# Fitting a nanobody to an integron gene cassette protein

The surface this nanobody covers belongs to a bacterial integron gene cassette protein. It spans two helical stretches and their neighbouring loops, mixing hydrophobic side chains with charged ones. All structures and binding effects here come from computation, and none has been measured.

Target sequence: MTNFTSRELSKHERWVIAYEELVASLTDGFDMSIYEYTNDVSCRQRLEDERTEPGVQELWQRVELADSRLQEILRPTKRCIHGSYPPECFWYWGYPPNSPELESDLKAIDAL

Starting nanobody: QVQLVESGGGSVQAGGSLRLSCAASGKISNLFSVGWFRQAPGKEREGVAALSVFFDSTYYADSVKGRFTVSLDNAKNTVYLQMNSLKPEDTALYYCAAAHRYNKRRLSPSAYDYWGQGTQVTVSA

This is the structural model for those sequences.
Amino acid sequence: MTNFTSRELSKHERWVIAYEELVASLTDGFDMSIYEYTNDVSCRQRLEDERTEPGVQELWQRVELADSRLQEILRPTKRCIHGSYPPECFWYWGYPPNSPELESDLKAIDAL
Amino acid sequence: QVQLVESGGGSVQAGGSLRLSCAASGKISNLFSVGWFRQAPGKEREGVAALSVFFDSTYYADSVKGRFTVSLDNAKNTVYLQMNSLKPEDTALYYCAAAHRYNKRRLSPSAYDYWGQGTQVTVSA
């Protein structure tokens, strides 16, 4: 029986695919709030949290490629936009261009 | 390649609760997200709630936050919409929809590829 989380894709593969798709979409900007944005980029944090797992290690070259692409897109923020993560967690220290609602939210929390 | 069948609609008094079900079959392991939409007479179809399978996250329209909860029962291939504290303005035909790819506009009907036939929810004052 096929199900939503079939064995053909592990949770780590789903997170990597989600991250790759997110990064690809951000070249056109982001048109929702900080809550949707941080929810989406948190897939990258979950990969970081489980970085030592074999399933993540097997996929790490794909994560690195997506990281490189995301870093070309992001503009810096003055502070972490979610939780309390160091600047090495760059996905929480930037925002994409063409994101008016997100920018407004970021100004409201003094991150721009 | 994906079939969606909604159930669980009905009539309830304001303040009541209903749980909608969306049974999914076909090629569902590649679905990125499943969403709930609604359409009242004379209005456009609007997003209510969505669940992203790949992000493991949920999204809600402002009008339903705190009252509605979307969830997944992977063993039953079913997505639920638990609707609490129902109001007459929640009256609508409710649709389940699914998408194969990420779209940042999770509550937009244009982001979804497959649609169920809908189940009616009627909330009386």

Numbering runs sequentially along each chain, without an antibody scheme. Each candidate carries replacements in the binder, mostly in its binding loops, CDR1 to CDR3. It is compared with the current lead, the best design so far, which at first is the starting nanobody.

## CDR2 and CDR3 against the helices

True or false: with Phe54Tyr and Tyr102His, the binder is predicted to bind less well than the current lead?

Result: True, predicted binding falls. In CDR2, Phe54 lies against the target's Leu9, Arg14 and Ile17; the more polar tyrosine keeps Ile17 but trades the others for Thr5 and Ala18. In CDR3, histidine preserves Tyr102's hydrogen bond to target Asp40 but gives up its packing against Glu21, Leu22 and Ser25. Either change could be responsible.

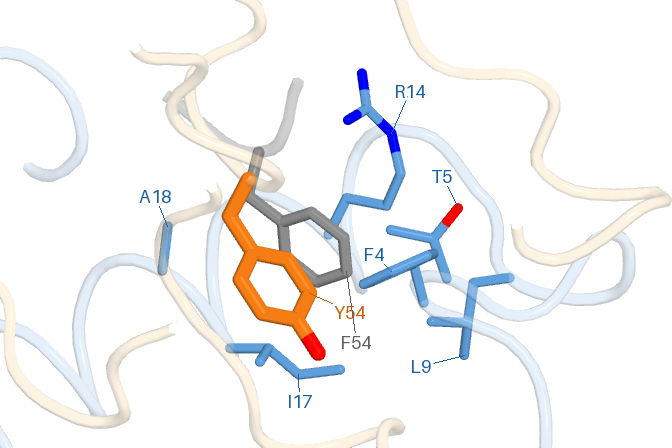
Phe54Tyr near target Leu9, Arg14 and Ile17, with the old side chain gray, the new one orange and target residues blue. Each close-up shows one of several predicted models, with close polar atoms joined by dashes; the text follows the consensus of the predictions, so the two can differ.

What is the expected net effect of Phe55Ser with Tyr102Arg?

Result: A net loss in predicted binding. Phe55, in CDR2, rests on the target's Ala18, Asp40 and Cys43 and makes a backbone hydrogen bond to Arg46. The binder shifts, leaving the small serine by target Ile17, Ala18 and Glu21, while Arg102 only grazes the surface. Removing both rings probably loosens the fit.

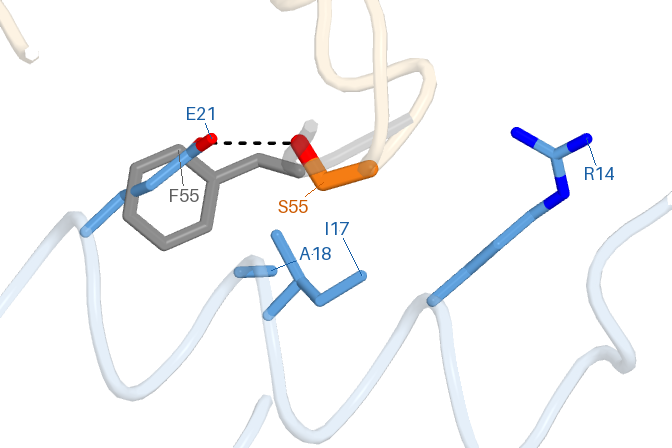
Phe55Ser near target Ile17, Ala18 and Glu21, with the old binder laid onto the new pose.

Is Lys104Leu predicted to strengthen or weaken binding?

Result: Predicted to weaken it greatly. Lys104, in CDR3, hydrogen-bonds to the backbone of target Ser25 and Gly29 and leans on Phe30. With leucine, no reliable bound arrangement emerges. Its side chain cannot donate hydrogen bonds, which may explain the loss.

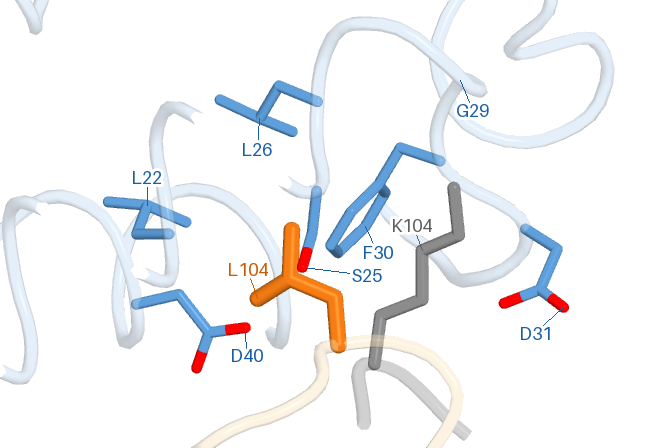
Lys104Leu near target Ser25, Gly29 and Phe30.

## CDR1 and its CDR2 neighbours

Does the variant with Ile28Val and Phe55Lys gain or lose predicted affinity?

Result: It loses a great deal of predicted affinity. Again the binder cannot be placed reliably. Valine shortens a CDR1 side chain that touches the target's Thr2, Asn3 and Phe4, while lysine brings a charge to the phenylalanine's site near target Arg46. Their effects cannot be separated.

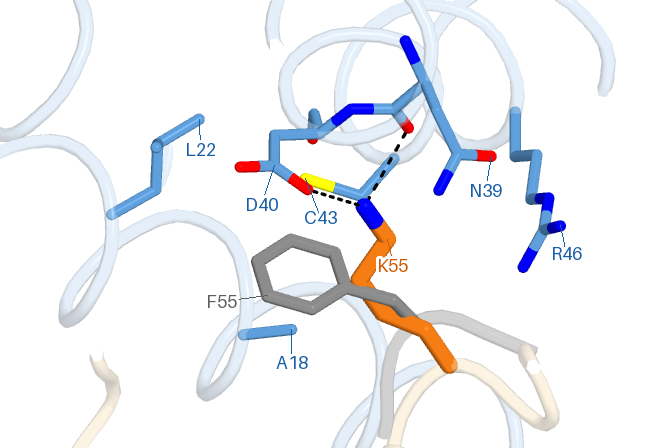
Phe55Lys near target Ala18, Asp40, Cys43 and Arg46.

How would Ser29Leu change the modelled interaction?

Result: It would strengthen it greatly, and this candidate becomes the current lead. Ser29, in CDR1, touches target Ser6, whereas leucine reaches Glu8 and Arg14. Charged residues have hydrocarbon stems, and leucine probably benefits from covering them. The gain comes even though binder Tyr59 loses touch with target Glu36.

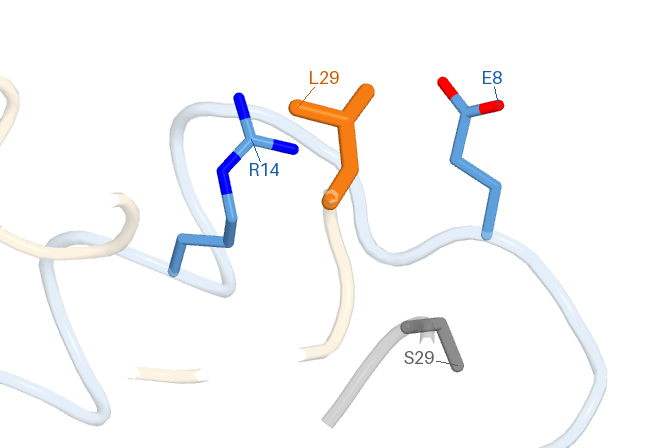
Ser29Leu near target Glu8 and Arg14, with the old binder laid onto the new pose.

Does Gly26Asn with Leu31Lys raise predicted binding?

Result: It doesn't; predicted binding drops sharply. Neither CDR1 position holds a steady contact with the target in the current lead or the candidate, so contacts offer no explanation. Losing a flexible glycine or a hydrophobic leucine might disturb the loop's shape.

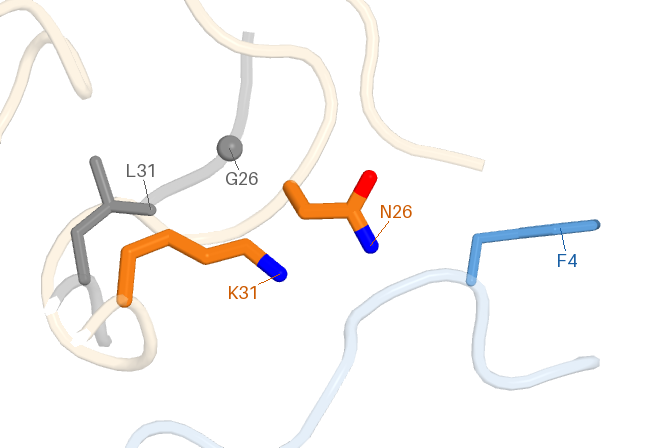
Leu31Lys and Gly26Asn, with target Phe4.

True or false: with Asn30Arg, the binder is expected to fall short of the current lead?

Result: True, it is predicted to bind less well. In the current lead, CDR1's Asn30 hydrogen-bonds to the backbone of target Arg7 and Leu9 and nestles against Leu9. Arginine merely brushes Arg7 and Glu8. A short amide seems better suited to reading this stretch of backbone.

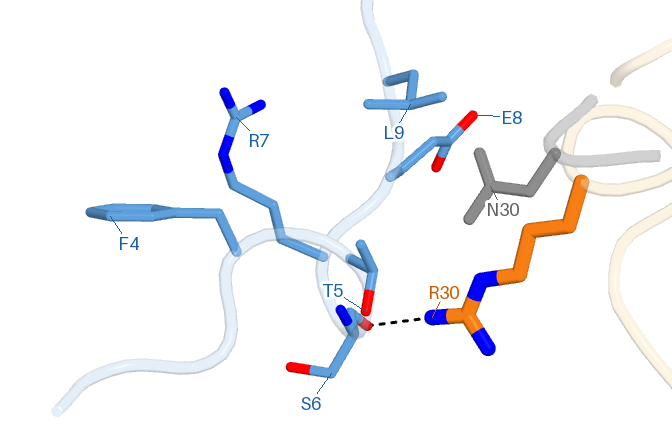
Asn30Arg near target Arg7, Glu8 and Leu9.

What is the predicted net effect of Asn30Val with Phe55His?

Result: A large net loss in predicted binding. Valine loses the asparagine's hydrogen bonds, and His55 keeps target Ala18 and Asp40 but lets go of Cys43 and Arg46. The binder also shifts, pulling its Leu29 off target Glu8. Both replacements may contribute.

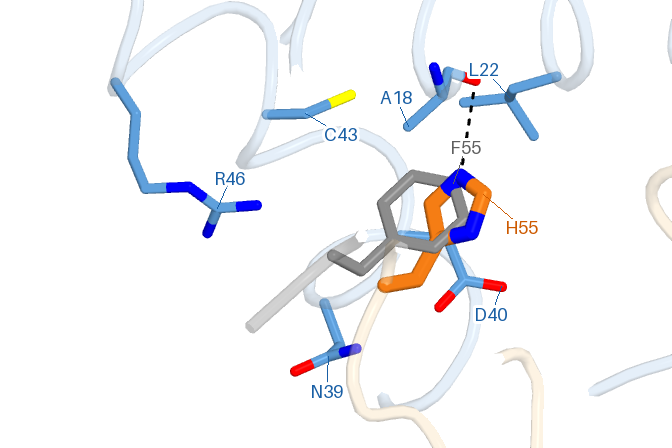
Phe55His near target Ala18, Asp40, Cys43 and Arg46.

Is Phe55Trp expected to strengthen or weaken binding?

Result: Predicted to weaken it greatly. Yet tryptophan keeps the phenylalanine's contacts with target Ala18, Asp40, Cys43 and Arg46, so these do not explain the fall. The double ring may be too bulky to sit comfortably.

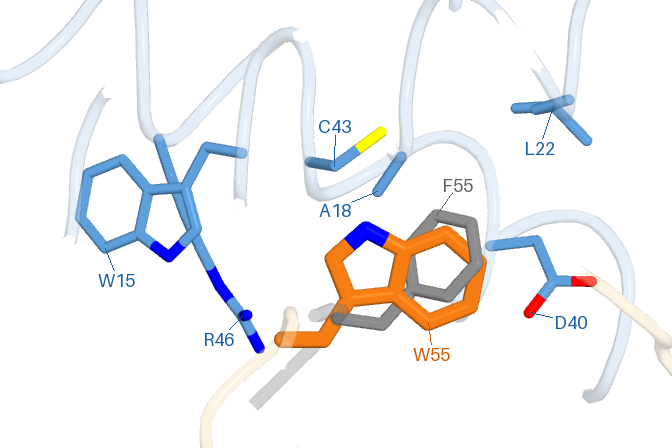
Phe55Trp near target Ala18, Asp40, Cys43 and Arg46.

Does Asn30Ile with Thr58Phe gain or lose modelled affinity?

Result: It loses heavily in modelled affinity. Isoleucine exchanges the asparagine's hydrogen bonds for contact with target Phe4, and binder Leu29 leaves target Arg14. Position 58, in CDR2, has no lasting target contact either way. The pair is not separated, but every departure from Asn30 has lost its backbone bonds and fared worse.

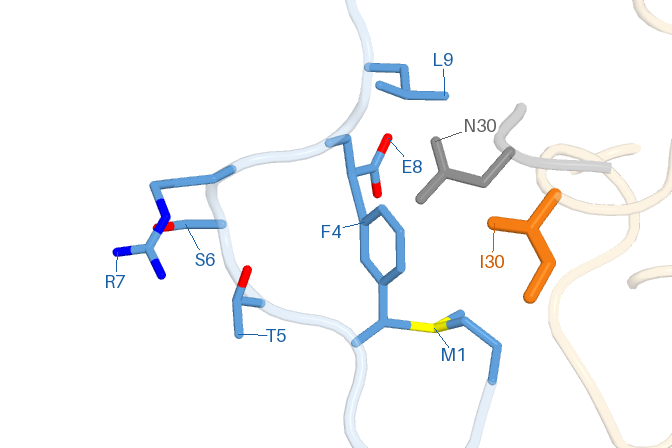
Asn30Ile near target Phe4, Arg7 and Leu9.

## The helical face and the flanks of CDR3

How would Phe55Met with Arg101Lys change the predicted interaction?

Result: It would strengthen it, and both replacements enter the current lead. Methionine keeps target Ala18, Asp40 and the backbone bond to Arg46, though not Cys43. In CDR3, Lys101 gives up the arginine's salt bridge to target Glu21. The contacts show no obvious gain, but a flexible hydrophobic chain may fit position 55 more easily than a ring.

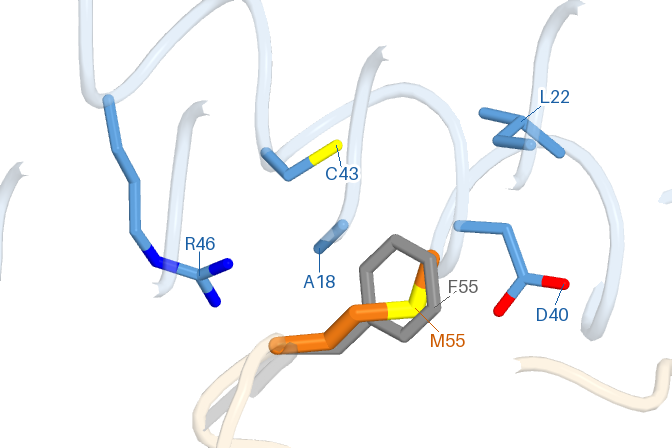
Phe55Met near target Ala18, Asp40, Cys43 and Arg46.

Does Lys101Arg with Ser108Leu raise predicted binding?

Result: It doesn't; predicted binding is about flat, so the current lead stays. The restored arginine, like the lysine, only skims target Glu21, and CDR3 position 108 has no steady contact. This hints that methionine supplies the previous gain, although Ser108Leu complicates the comparison.

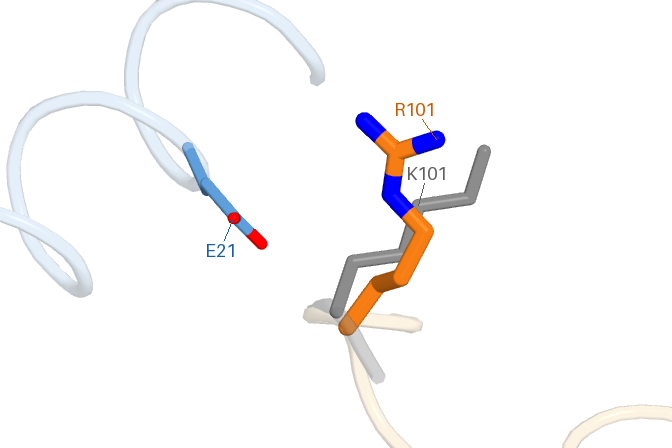
Lys101Arg near target Glu21.

True or false: with Phe54Arg and Tyr102His, modelled binding no longer matches the current lead?

Result: True, it is predicted to be far weaker. No dependable complex emerges. Arginine replaces a ring that lies against the target's Leu9, Ile17 and positively charged Arg14, while histidine shrinks the ring covering Glu21, Leu22 and Ser25. The same histidine still gives a placeable binder alongside Tyr54, which casts suspicion on the arginine, though the current lead has changed since then.

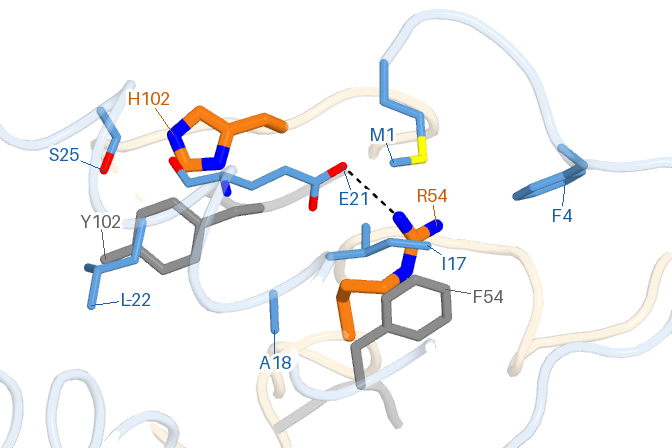
Tyr102His and Phe54Arg near target Ile17, Ala18, Glu21, Leu22 and Ser25.

What is the computed net effect of Ser108Leu alone?

Result: No clear net effect on predicted binding, and it is not kept. Neither side chain engages the target. Its neutrality suggests that lysine and arginine are about equivalent at binder position 101, strengthening the case for Met55.

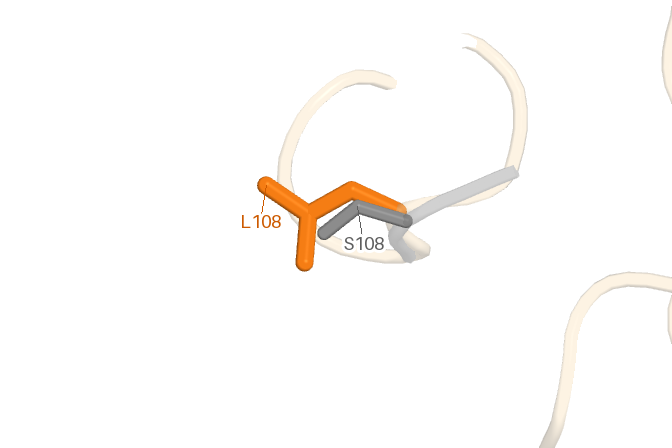
Ser108Leu, with no target residue close enough to be drawn.

Is His100Arg predicted to strengthen or weaken binding?

Result: Neither; predicted binding stays about the same, as does the current lead. His100, in CDR3, touches target Phe4, and arginine drops that contact, which therefore seems dispensable.

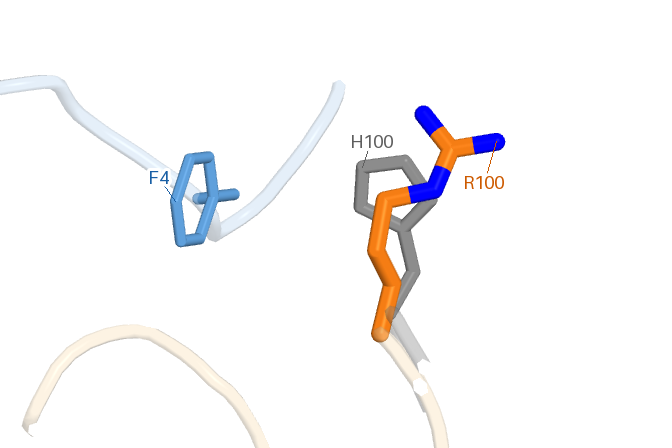
His100Arg near target Phe4.

Does Tyr114His gain or lose predicted affinity?

Result: Neither; predicted affinity is essentially unchanged, and Tyr114 stays. At this far end of CDR3, neither ring makes steady contact with the target, so there is probably little to gain or lose.

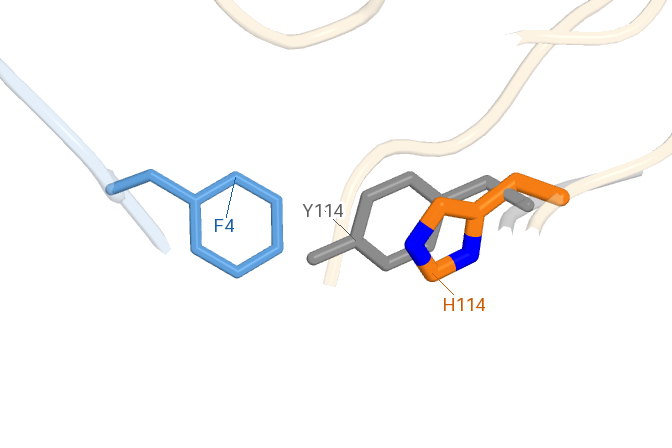
Tyr114His, with target Phe4.

## Around the loops and the edge of the site

How would Ser33Asp with His100Met change the modelled interaction?

Result: It would strengthen it, and both join the current lead. Neither Asp33 in CDR1 nor Met100 holds the target steadily, and the histidine's contact with target Phe4 disappears. Elsewhere, binder Asp56 gains packing and a backbone hydrogen bond with target Arg46, and framework Tyr60 gains a backbone hydrogen bond to target Tyr35. The benefit looks indirect, and neither replacement can claim it alone.

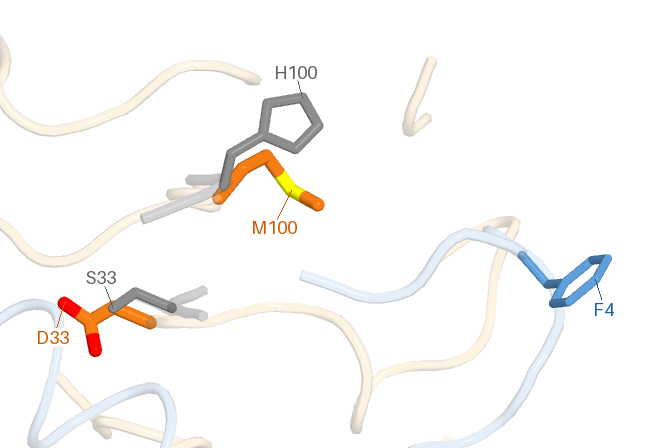
His100Met and Ser33Asp, with target Phe4.

Does Leu29Pro raise predicted binding?

Result: It doesn't; it lowers predicted binding sharply. Proline abandons the leucine's contacts with target Glu8 and Arg14, and the binder shifts, bringing framework residues onto target Phe4. Like serine, proline probably lacks the reach, and it also constrains the loop's backbone.

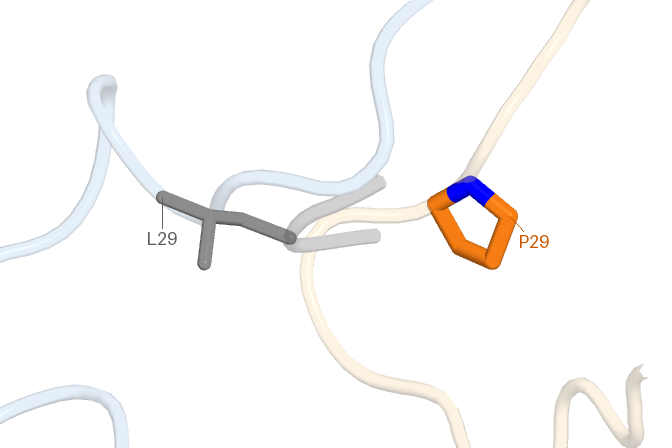
Leu29Pro, with the old binder laid onto the new pose and no target residue close enough to be drawn.

True or false: with Asp56Gly and Ser57Asn, predicted binding falls below that of the current lead?

Result: True, it is predicted to bind less well. In CDR2, glycine keeps the backbone bond to target Arg46 but loses Asp56's packing there and its hydrogen bond to Trp15. Asn57 adds hydrogen bonds to target Asn39, Ser42 and Arg46, where serine makes only glancing contact. These apparently fail to compensate, though neither replacement is tested alone.

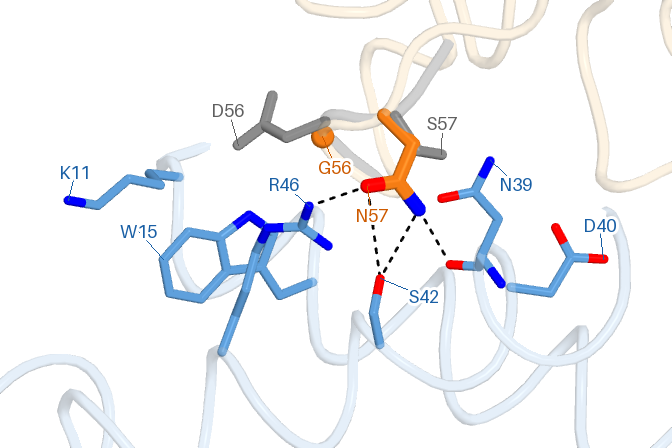
Ser57Asn and Asp56Gly near target Trp15, Asn39, Ser42 and Arg46.

## What this surface asks of a binder

The best design carries Ser29Leu, Ser33Asp, Phe55Met, His100Met and Arg101Lys. It is predicted to bind far better than the starting nanobody, with a confidently modelled interface.

Final nanobody: QVQLVESGGGSVQAGGSLRLSCAASGKILNLFDVGWFRQAPGKEREGVAALSVFMDSTYYADSVKGRFTVSLDNAKNTVYLQMNSLKPEDTALYYCAAAMKYNKRRLSPSAYDYWGQGTQVTVSA

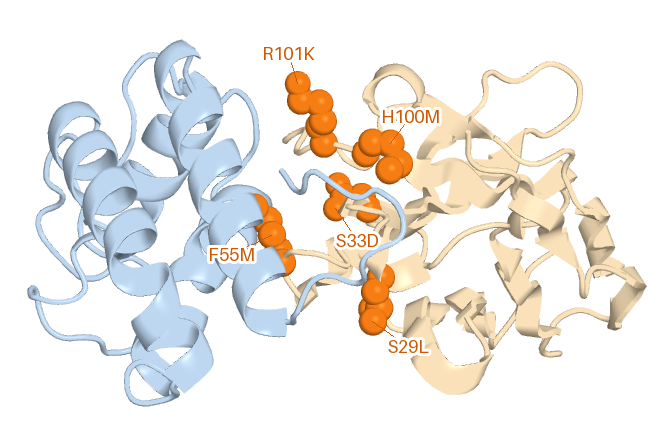
The final complex, with the target pale blue, the binder pale orange and side chains that differ from the start as orange spheres.

In CDR1, the predictions favor leucine at position 29, long enough to lie across target Glu8 and Arg14, and asparagine at 30 to hydrogen-bond with the target's backbone, at Thr5 in the final model.

In CDR2, they favor hydrophobic side chains of moderate size: Phe54 against target Leu9, Arg14 and Ile17, and Met55 against Ala18, Asp40 and, in the final model, Cys43. Beside them, binder Asp56 supplies polar links to target Trp15 and Arg46.

In CDR3, they favor keeping Tyr102, which both covers the target's helix and hydrogen-bonds to Asp40, and Lys104, which finally lies against target Phe30 and Met32. Binder Arg105 and Arg106 form salt bridges with target Asp31 and Asp40, although neither is varied here. Asp33 and Met100 are favored as a pair, while positions 101, 108 and 114 tolerate the alternatives tried.

The predictions argue against proline at binder position 29, arginine at 30, tryptophan at 55 and leucine at 104. With less certainty, since they come in pairs, they also discourage polar or charged replacements at 54 and 55, smaller or charged ones at 102, and altering Gly26 and Leu31 together. Throughout, they favor side chains whose size and chemistry suit their place over those that simply add contacts.